The target is a PemK/MazF family toxin from a type II toxin-antitoxin system of Cohaesibacter.

Target sequence: MLIKVKPDQRSNKPIWQDNLSWGDVVMFRFPSDEGGQTRPSKARPCVVHDVRDIAGVRLVTLVCGSKTTSQSEGGYGTLVVHPIAIAAAGLKGATRFNSGKRITVSVDHGWFVCGAAKTPVLGSLTGKTRHRFNSVRARVDALIDLAVSRRAQETRQQSSPLY

Starting minibinder sequence: MEEMYKKLKKHFEEEAAKFIMELYKLFKKNPEKAVEKAQEFFKKNFSKLQLYDQQYTAKILKEKVKDKEGKKVLDVYIYALRQIFLNN

In silico complex, binder last:
């Protein structure tokens, strides 16, 4: 007759904040660095560099994207120019992500821009573009660790003043 | 927690040890405000080279600390230092 039913599982659906990973592309009002004050600007595609849980707070590092006609990636750039890669990333056209322009915010930050689907997620980097971006991620992350290690060595070895 | 603060004082100056504990509490309530406060503290109290020493010391102590809450305290401090390095 009546069977005890388990609670409705619909409340366990993942939300986009829990499913962010590096290489995802989101709409975010990436701030202007003009005028010495941090202000939101026009929403633009940003790629997730890193997601971290620190002390119970989920933080995401976002890399600024812009429209491009450039063929050069440089040391910190990732080009998304192949039509299949553009579509998979949810982009409207050729885009350059500049890993020199980063911001880290809580996933609950008010500058994420959600469309009708209630998510800011547009898509993801794929294929060779994803591999390039991962190489740039590794380079960015390593620069700080290298600088810290060199400073520690200099502190331990500094027993004589330099002229 | 008092045991963590005592460990911090063994490796950090007292003002920094106090700030590390305060930063952890603020970070859980408002992470963006916590980073703002940390940037103010770092600029007031440390040269750029001293900030690298702060991060090295925090990373080394984190490896020695066994309790999870103490690791989180240091994770927040390391994160805040990383933010100033990334923005410089």
């Amino acid at each position: 007759m009546l069977i005890k039913v388990k609670p409705d599982q619909r409340s366990n659906k993942p939300i986009w904040q829990d499913n962010l990973s590096w290489g995802d592309v989101v709409m975010f009002r990436f701030p202007s660095d003009e005028g010495g004050q941090t202000r939101p600007s026009k929403a633009r595609p940003c790629v997730v560099h890193d997601v971290r849980d620190i002390a119970g707070v989920r933080l995401v590092t976002l890399v600024c994207g812009s429209k491009t006609t450039s063929q050069s990636e440089g040391g910190y750039g990732t080009l998304v120019v192949h039509p299949i890669a553009i579509a998979a990333a949810g982009l409207k056209g050729a885009t350059r992500f500049n890993s020199g322009k980063r911001i880290t915010v809580s996933v609950d930050h008010g500058w994420f821009v959600c469309g009708a689907a209630k998510t800011p997620v547009l898509g993801s980097l794929t294929g060779k573009t994803r591999h390039r971006f991962n190489s740039v991620r590794a380079r960015v992350d390593a620069l700080i660790d290298l600088a810290v290690s060199r400073r520690a060595q200099e502190t331990r070895q500094q027993s004589s003043p330099l002229y | 927690m008092e045991e963590m603060y005592k460990k911090l004082k063994k490796h950090f100056e007292e003002e920094a040890a106090k700030f590390i504990m305060e930063l952890y509490k603020l970070f859980k309530k408002n992470p963006e405000k916590a980073v703002e406060k940390a940037q103010e503290f770092f600029k007031k109290n440390f040269s750029k080279l001293q900030l690298y020493d702060q991060q090295y010391t925090a990373k080394i102590l984190k490896e020695k600390v066994k309790d999870k809450e103490g690791k989180k305290v240091l994770d927040v401090y390391i994160y805040a230092l990383r933010q100033i390095f990334l923005n410089n």

All structures and binding effects described here are computed, not measured.

The first mutant puts isoleucine in place of the binder's Leu81. Benchmarked against the starting design, the initial incumbent, it ranks lower for predicted binding. Leu81, in helix 5, has no stable contact with the target, yet the mutant cannot be placed confidently. A β-branched side chain may suit this helix less well.

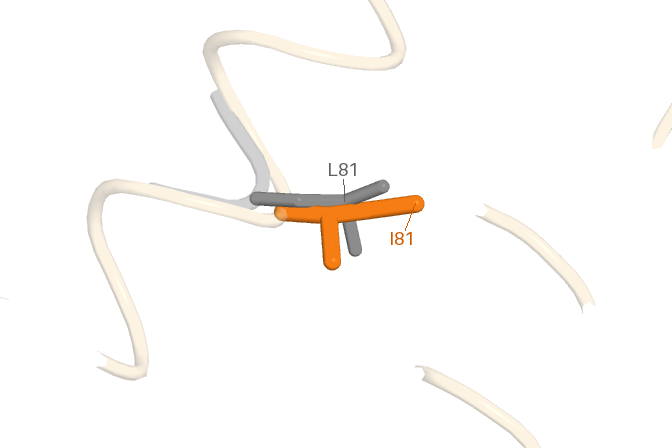
Isoleucine (orange) in place of Leu81 (gray), with no target residue, otherwise blue, near enough to draw. Throughout, dashed lines are the polar contacts of just the one model drawn; the text counts only contacts that most of the models share.

With isoleucine in place of Asp75, we'd expect weaker binding than the incumbent's. Asp75, also in helix 5, only grazes the target's Ile54. A hydrophobic neighbor for Ile54 is chemically plausible, but no reliable pose emerges, so the contacts leave the loss unexplained.

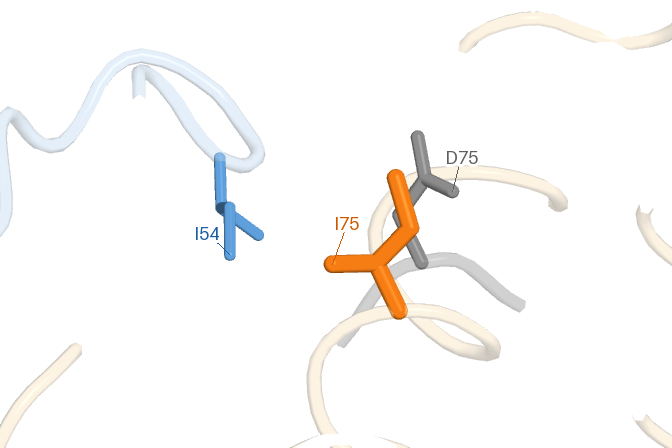
Isoleucine in place of Asp75, overlaid on the incumbent's pose, with target Ile54.

Asparagine in place of Tyr24 likely makes the binder looser than the incumbent. The tyrosine, in helix 2, rests on Ala55 in a target loop. The mutant's placement is uncertain; a short amide probably cannot cover the alanine as the ring does.

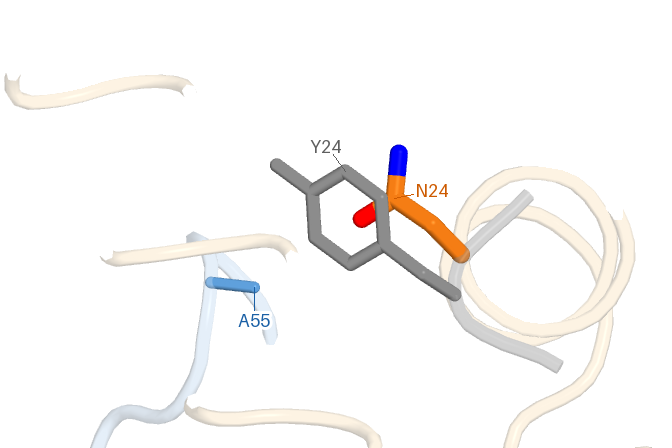
Asparagine in place of Tyr24, with target Ala55.

As far as binding goes, methionine in place of Pro31 is predicted to be detrimental. Pro31, in helix 3, sits against the target's Val57, and the mutant has no dependable pose. Proline's compact, rigid ring may fit here better than a long, flexible chain.

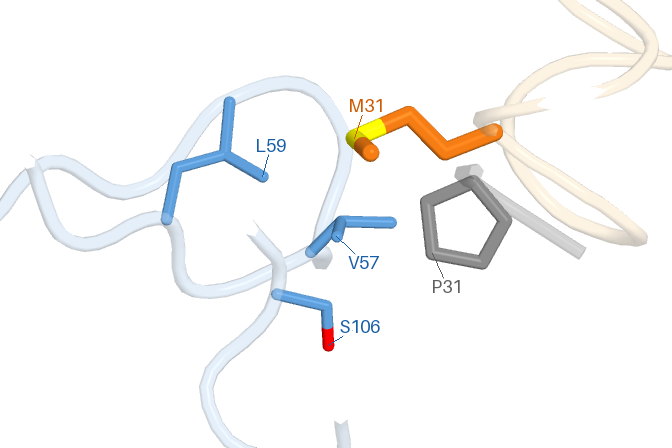
Methionine in place of Pro31, with target Val57, Leu59 and Ser106.

With tryptophan in place of Glu32, modelled engagement of the target wanes. Glu32, in helix 3, hydrogen-bonds to the backbone of the target's Ser106 and lies against its His109. The mutant complex is uncertain, plausibly because a bulky indole cannot replace glutamate as a hydrogen-bond acceptor.

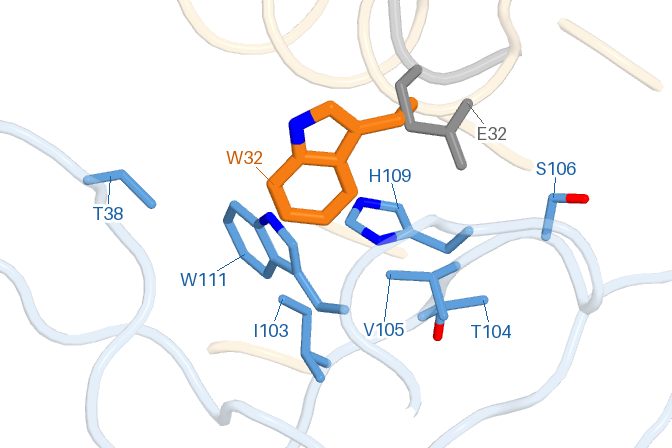
Tryptophan in place of Glu32, with target residues including Val105, Ser106 and His109.

Should the binder carry isoleucine in place of Tyr24 and glutamine in place of Leu86, its affinity is predicted to fall. In the incumbent, Tyr24 covers target Ala55, while Leu86, in helix 5, meets target Ile144 and hydrogen-bonds through its backbone to target Arg102. Both edits could weaken nonpolar packing, but the mutant has no trustworthy pose and neither edit is tested alone.

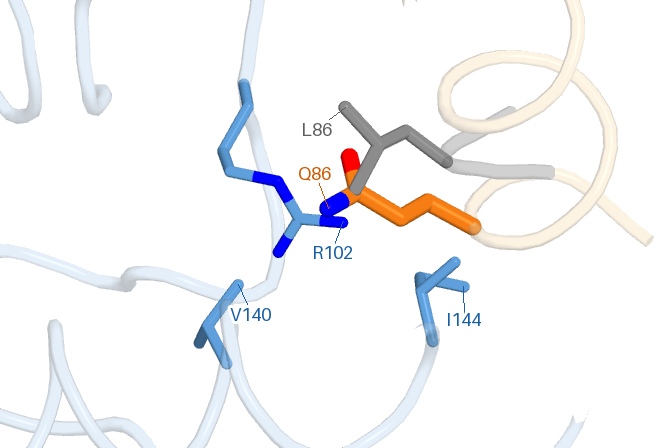
Glutamine in place of Leu86, overlaid on the incumbent's pose, with target Arg102, Val140 and Ile144.

The next mutant has glutamine in place of Phe27 and lysine in place of Leu86. Against the incumbent, it ranks lower for predicted binding. Phe27, in helix 2, spans the target's Ile54, Ala55, Val57 and Leu59, and Leu86 meets its Ile144. Polar groups at both hydrophobic patches may explain why no convincing pose appears, though the two effects cannot be separated.

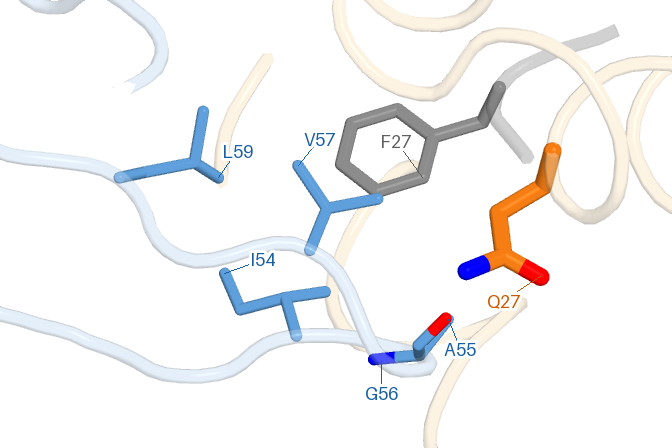
Glutamine in place of Phe27, overlaid on the incumbent's pose, with target Ile54, Ala55, Val57 and Leu59.

With leucine in place of Phe85, we'd expect stronger binding than the incumbent's. Phe85, in helix 5, leans on the target's Ile144, whereas the leucine has no consistent target contact in this model. The contacts do not explain the gain, though a smaller hydrophobe might let the helix settle better. Leu85 is carried forward.

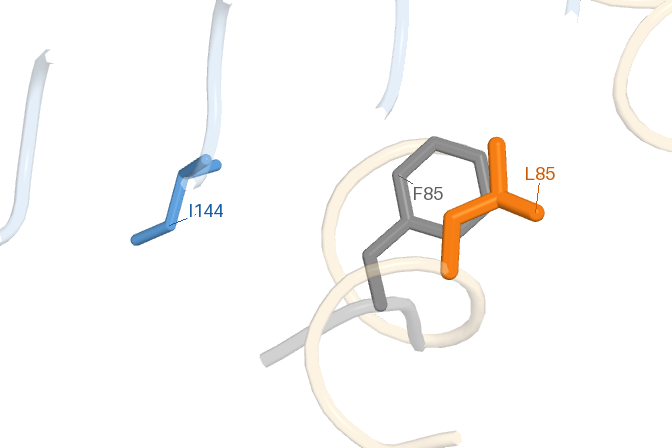
Leucine in place of Phe85, with target Ile144.

Threonine in place of Glu32 likely loosens binding relative to the new incumbent. Here Glu32 touches the target's Val105 and His109 and bonds to its Ser106 backbone. The mutant cannot be positioned reliably. Threonine is polar but short, so this result and the tryptophan one suggest that both reach and acceptor chemistry matter.

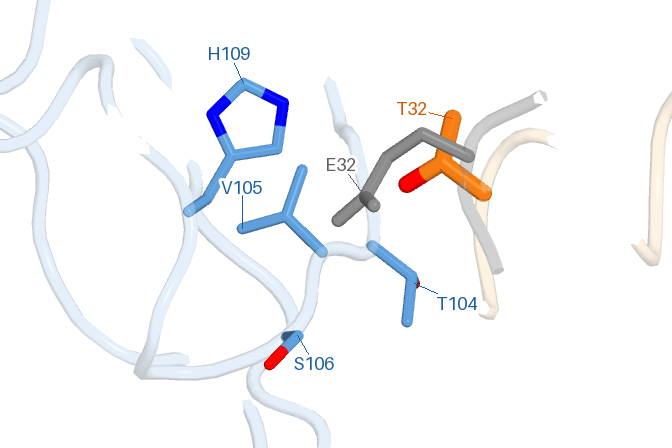
Threonine in place of Glu32, with target Thr104, Val105, Ser106 and His109.

For binding the target, leucine in place of Val35 is predicted to be beneficial. Val35, in helix 3, makes no lasting contact, while the longer leucine just reaches the target's Thr104. The binder's Glu32 also gains a further hydrogen bond to target Ser106, and its Tyr79 now lies against target Arg52. The benefit may come from better seating of this whole region. Leu35 is kept.

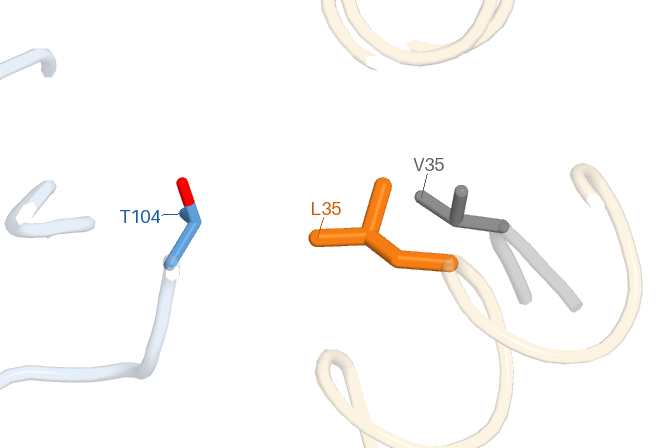
Leucine in place of Val35, with target Thr104.

With serine in place of Pro31, computed engagement of the target weakens. Proline's packing against target Val57 gives way to glancing contacts with Val57, Leu59 and Ser106. Gains elsewhere, including a salt bridge from binder Lys59 to target Asp145, do not compensate, and binder Glu32 loses target Val105. As with methionine, the missing rigid ring is a plausible cause.

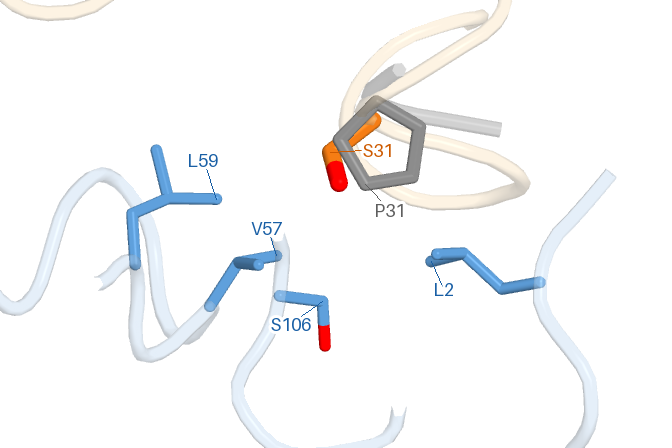
Serine in place of Pro31, with target Leu2, Val57, Leu59 and Ser106.

Should the binder carry histidine in place of Phe27, its affinity is expected to drop. Histidine retains packing against the target's Ile54 and Val57 and adds a hydrogen bond to the Ile54 backbone, but gives up Ala55 and Leu59. The lost nonpolar coverage seems to outweigh both that bond and gains elsewhere, such as a hydrogen bond from binder Tyr56 to target Arg156.

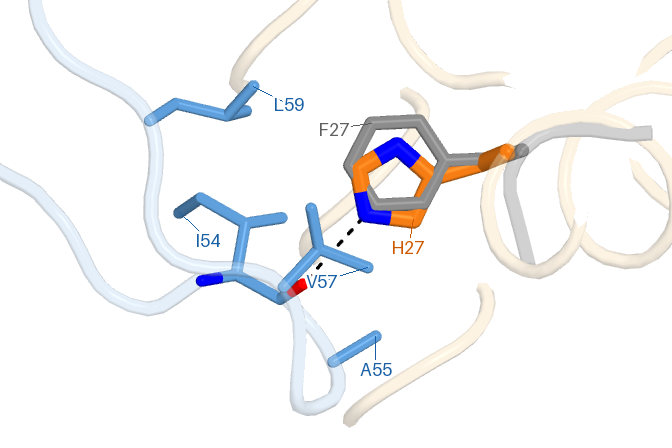
Histidine in place of Phe27, with target Ile54, Ala55, Val57 and Leu59.

Another mutant pairs histidine in place of Phe27 with asparagine in place of Leu49. Benchmarked against the incumbent, it ranks higher for predicted binding. His27 makes the same contacts as before, and Asn49, in helix 4, lies against the target's Arg151 just as leucine does. The binder's Tyr24, Leu35 and Tyr56 gain packing against target Ala55, Thr104 and Val148, respectively. Since histidine alone loses, Asn49 makes the difference in this pairing, perhaps because an amide suits the charged surroundings of an arginine. Its effect without His27 is untested. Both edits are carried forward.

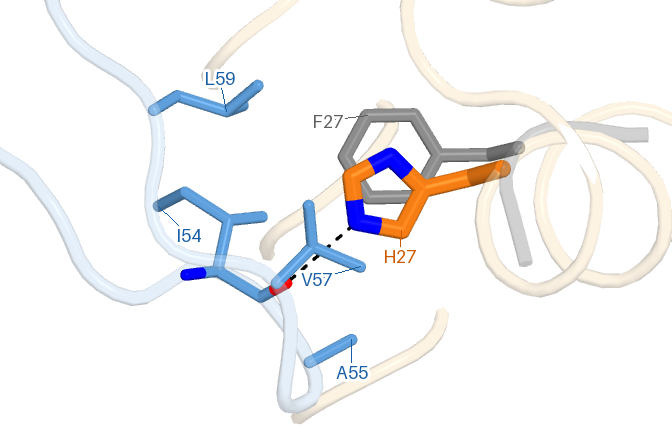
Histidine in place of Phe27 in the double mutant, with target Ile54, Ala55, Val57 and Leu59.

With leucine in place of Gln83, we'd expect far weaker binding than the incumbent's. Gln83, in helix 5, hydrogen-bonds to Thr104 on a target strand. Leucine still touches that threonine but cannot bond to it, and probably leaves a polar group covered without a partner.

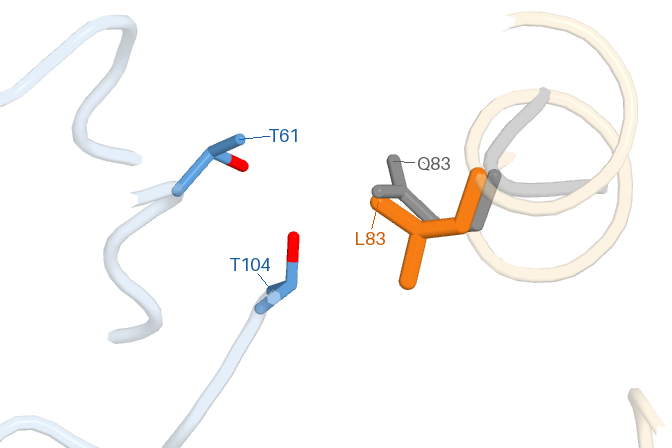
Leucine in place of Gln83, with target Thr61 and Thr104.

Leucine in place of Gln55 likely makes the binder tighter than the incumbent. Gln55, in helix 4, only brushes the target's Ile144 and Val148, whereas leucine packs against Val148. A hydrophobic side chain appears to suit this nonpolar face of the target helix. Binder Arg82 also no longer sits close to target Arg52, which may ease charge repulsion. Leu55 is kept.

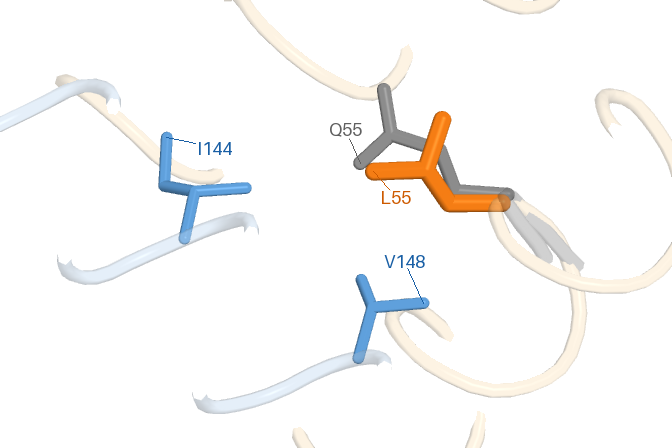
Leucine in place of Gln55, with target Ile144 and Val148.

As far as binding goes, threonine in place of Asp75 is predicted to be detrimental. Threonine makes fuller contact with the target's Ile54 than aspartate does, but helix 5 pays elsewhere: binder Val76 loses target Ile54, Tyr79 loses target Arg52, and Arg82 loses its salt bridge to target Asp141. Both replacements tried at position 75 are uncharged and β-branched, and either property might disturb how the helix sits.

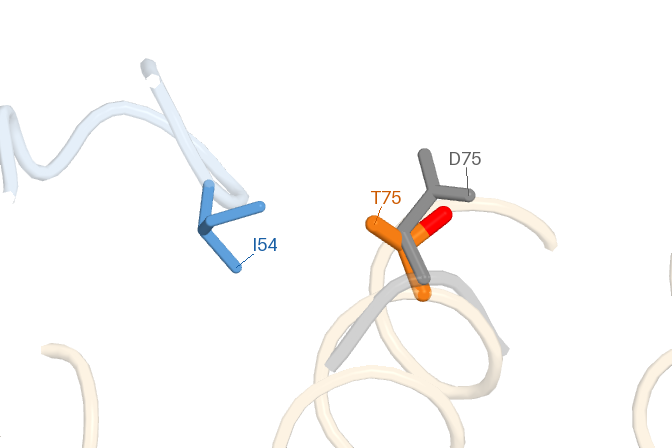
Threonine in place of Asp75, with target Ile54.

The best design overall carries His27, Leu35, Asn49, Leu55 and Leu85. It ranks far above the start for predicted binding, and its interface is modelled with confidence.

Final sequence: MEEMYKKLKKHFEEEAAKFIMELYKLHKKNPEKALEKAQEFFKKNFSKNQLYDQLYTAKILKEKVKDKEGKKVLDVYIYALRQILLNN

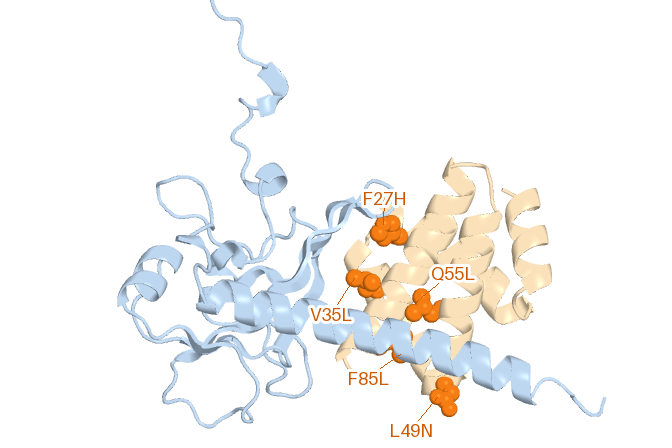
The final complex, with the target pale blue, the binder pale orange and side chains that differ from the start as orange spheres.

Against the target's strands and loops, the predictions favor nonpolar cover combined with specific hydrogen bonds. Binder Tyr24, His27, Pro31, Val76 and Tyr79 cover the patch formed by target Ile54, Ala55, Val57 and Leu59, although histidine is favored only together with Asn49. Position 32 prefers glutamate, bonded to target Ser106. Target Thr104 is best served by glutamine at 83, with leucine at 35 packed alongside.

Along the target helix, the predictions favor leucines at binder positions 55, 85 and 86, which in the final model cover Val140, Ile144 and Val148, with binder Tyr52 and Tyr56 extending the packing. The target's charges call for polar partners: binder Asn49 and Asp53 meet Arg151, binder Lys59 pairs with Asp145, and binder Arg82 bridges Asp141 and Asp145.

Above all, the predictions argue against trading the binder's Gln83 hydrogen bond for hydrophobic contact. They also disfavor the replacements tried for its Tyr24, Pro31 and Glu32, β-branched residues at 75 and 81, and making 27 and 86 polar together.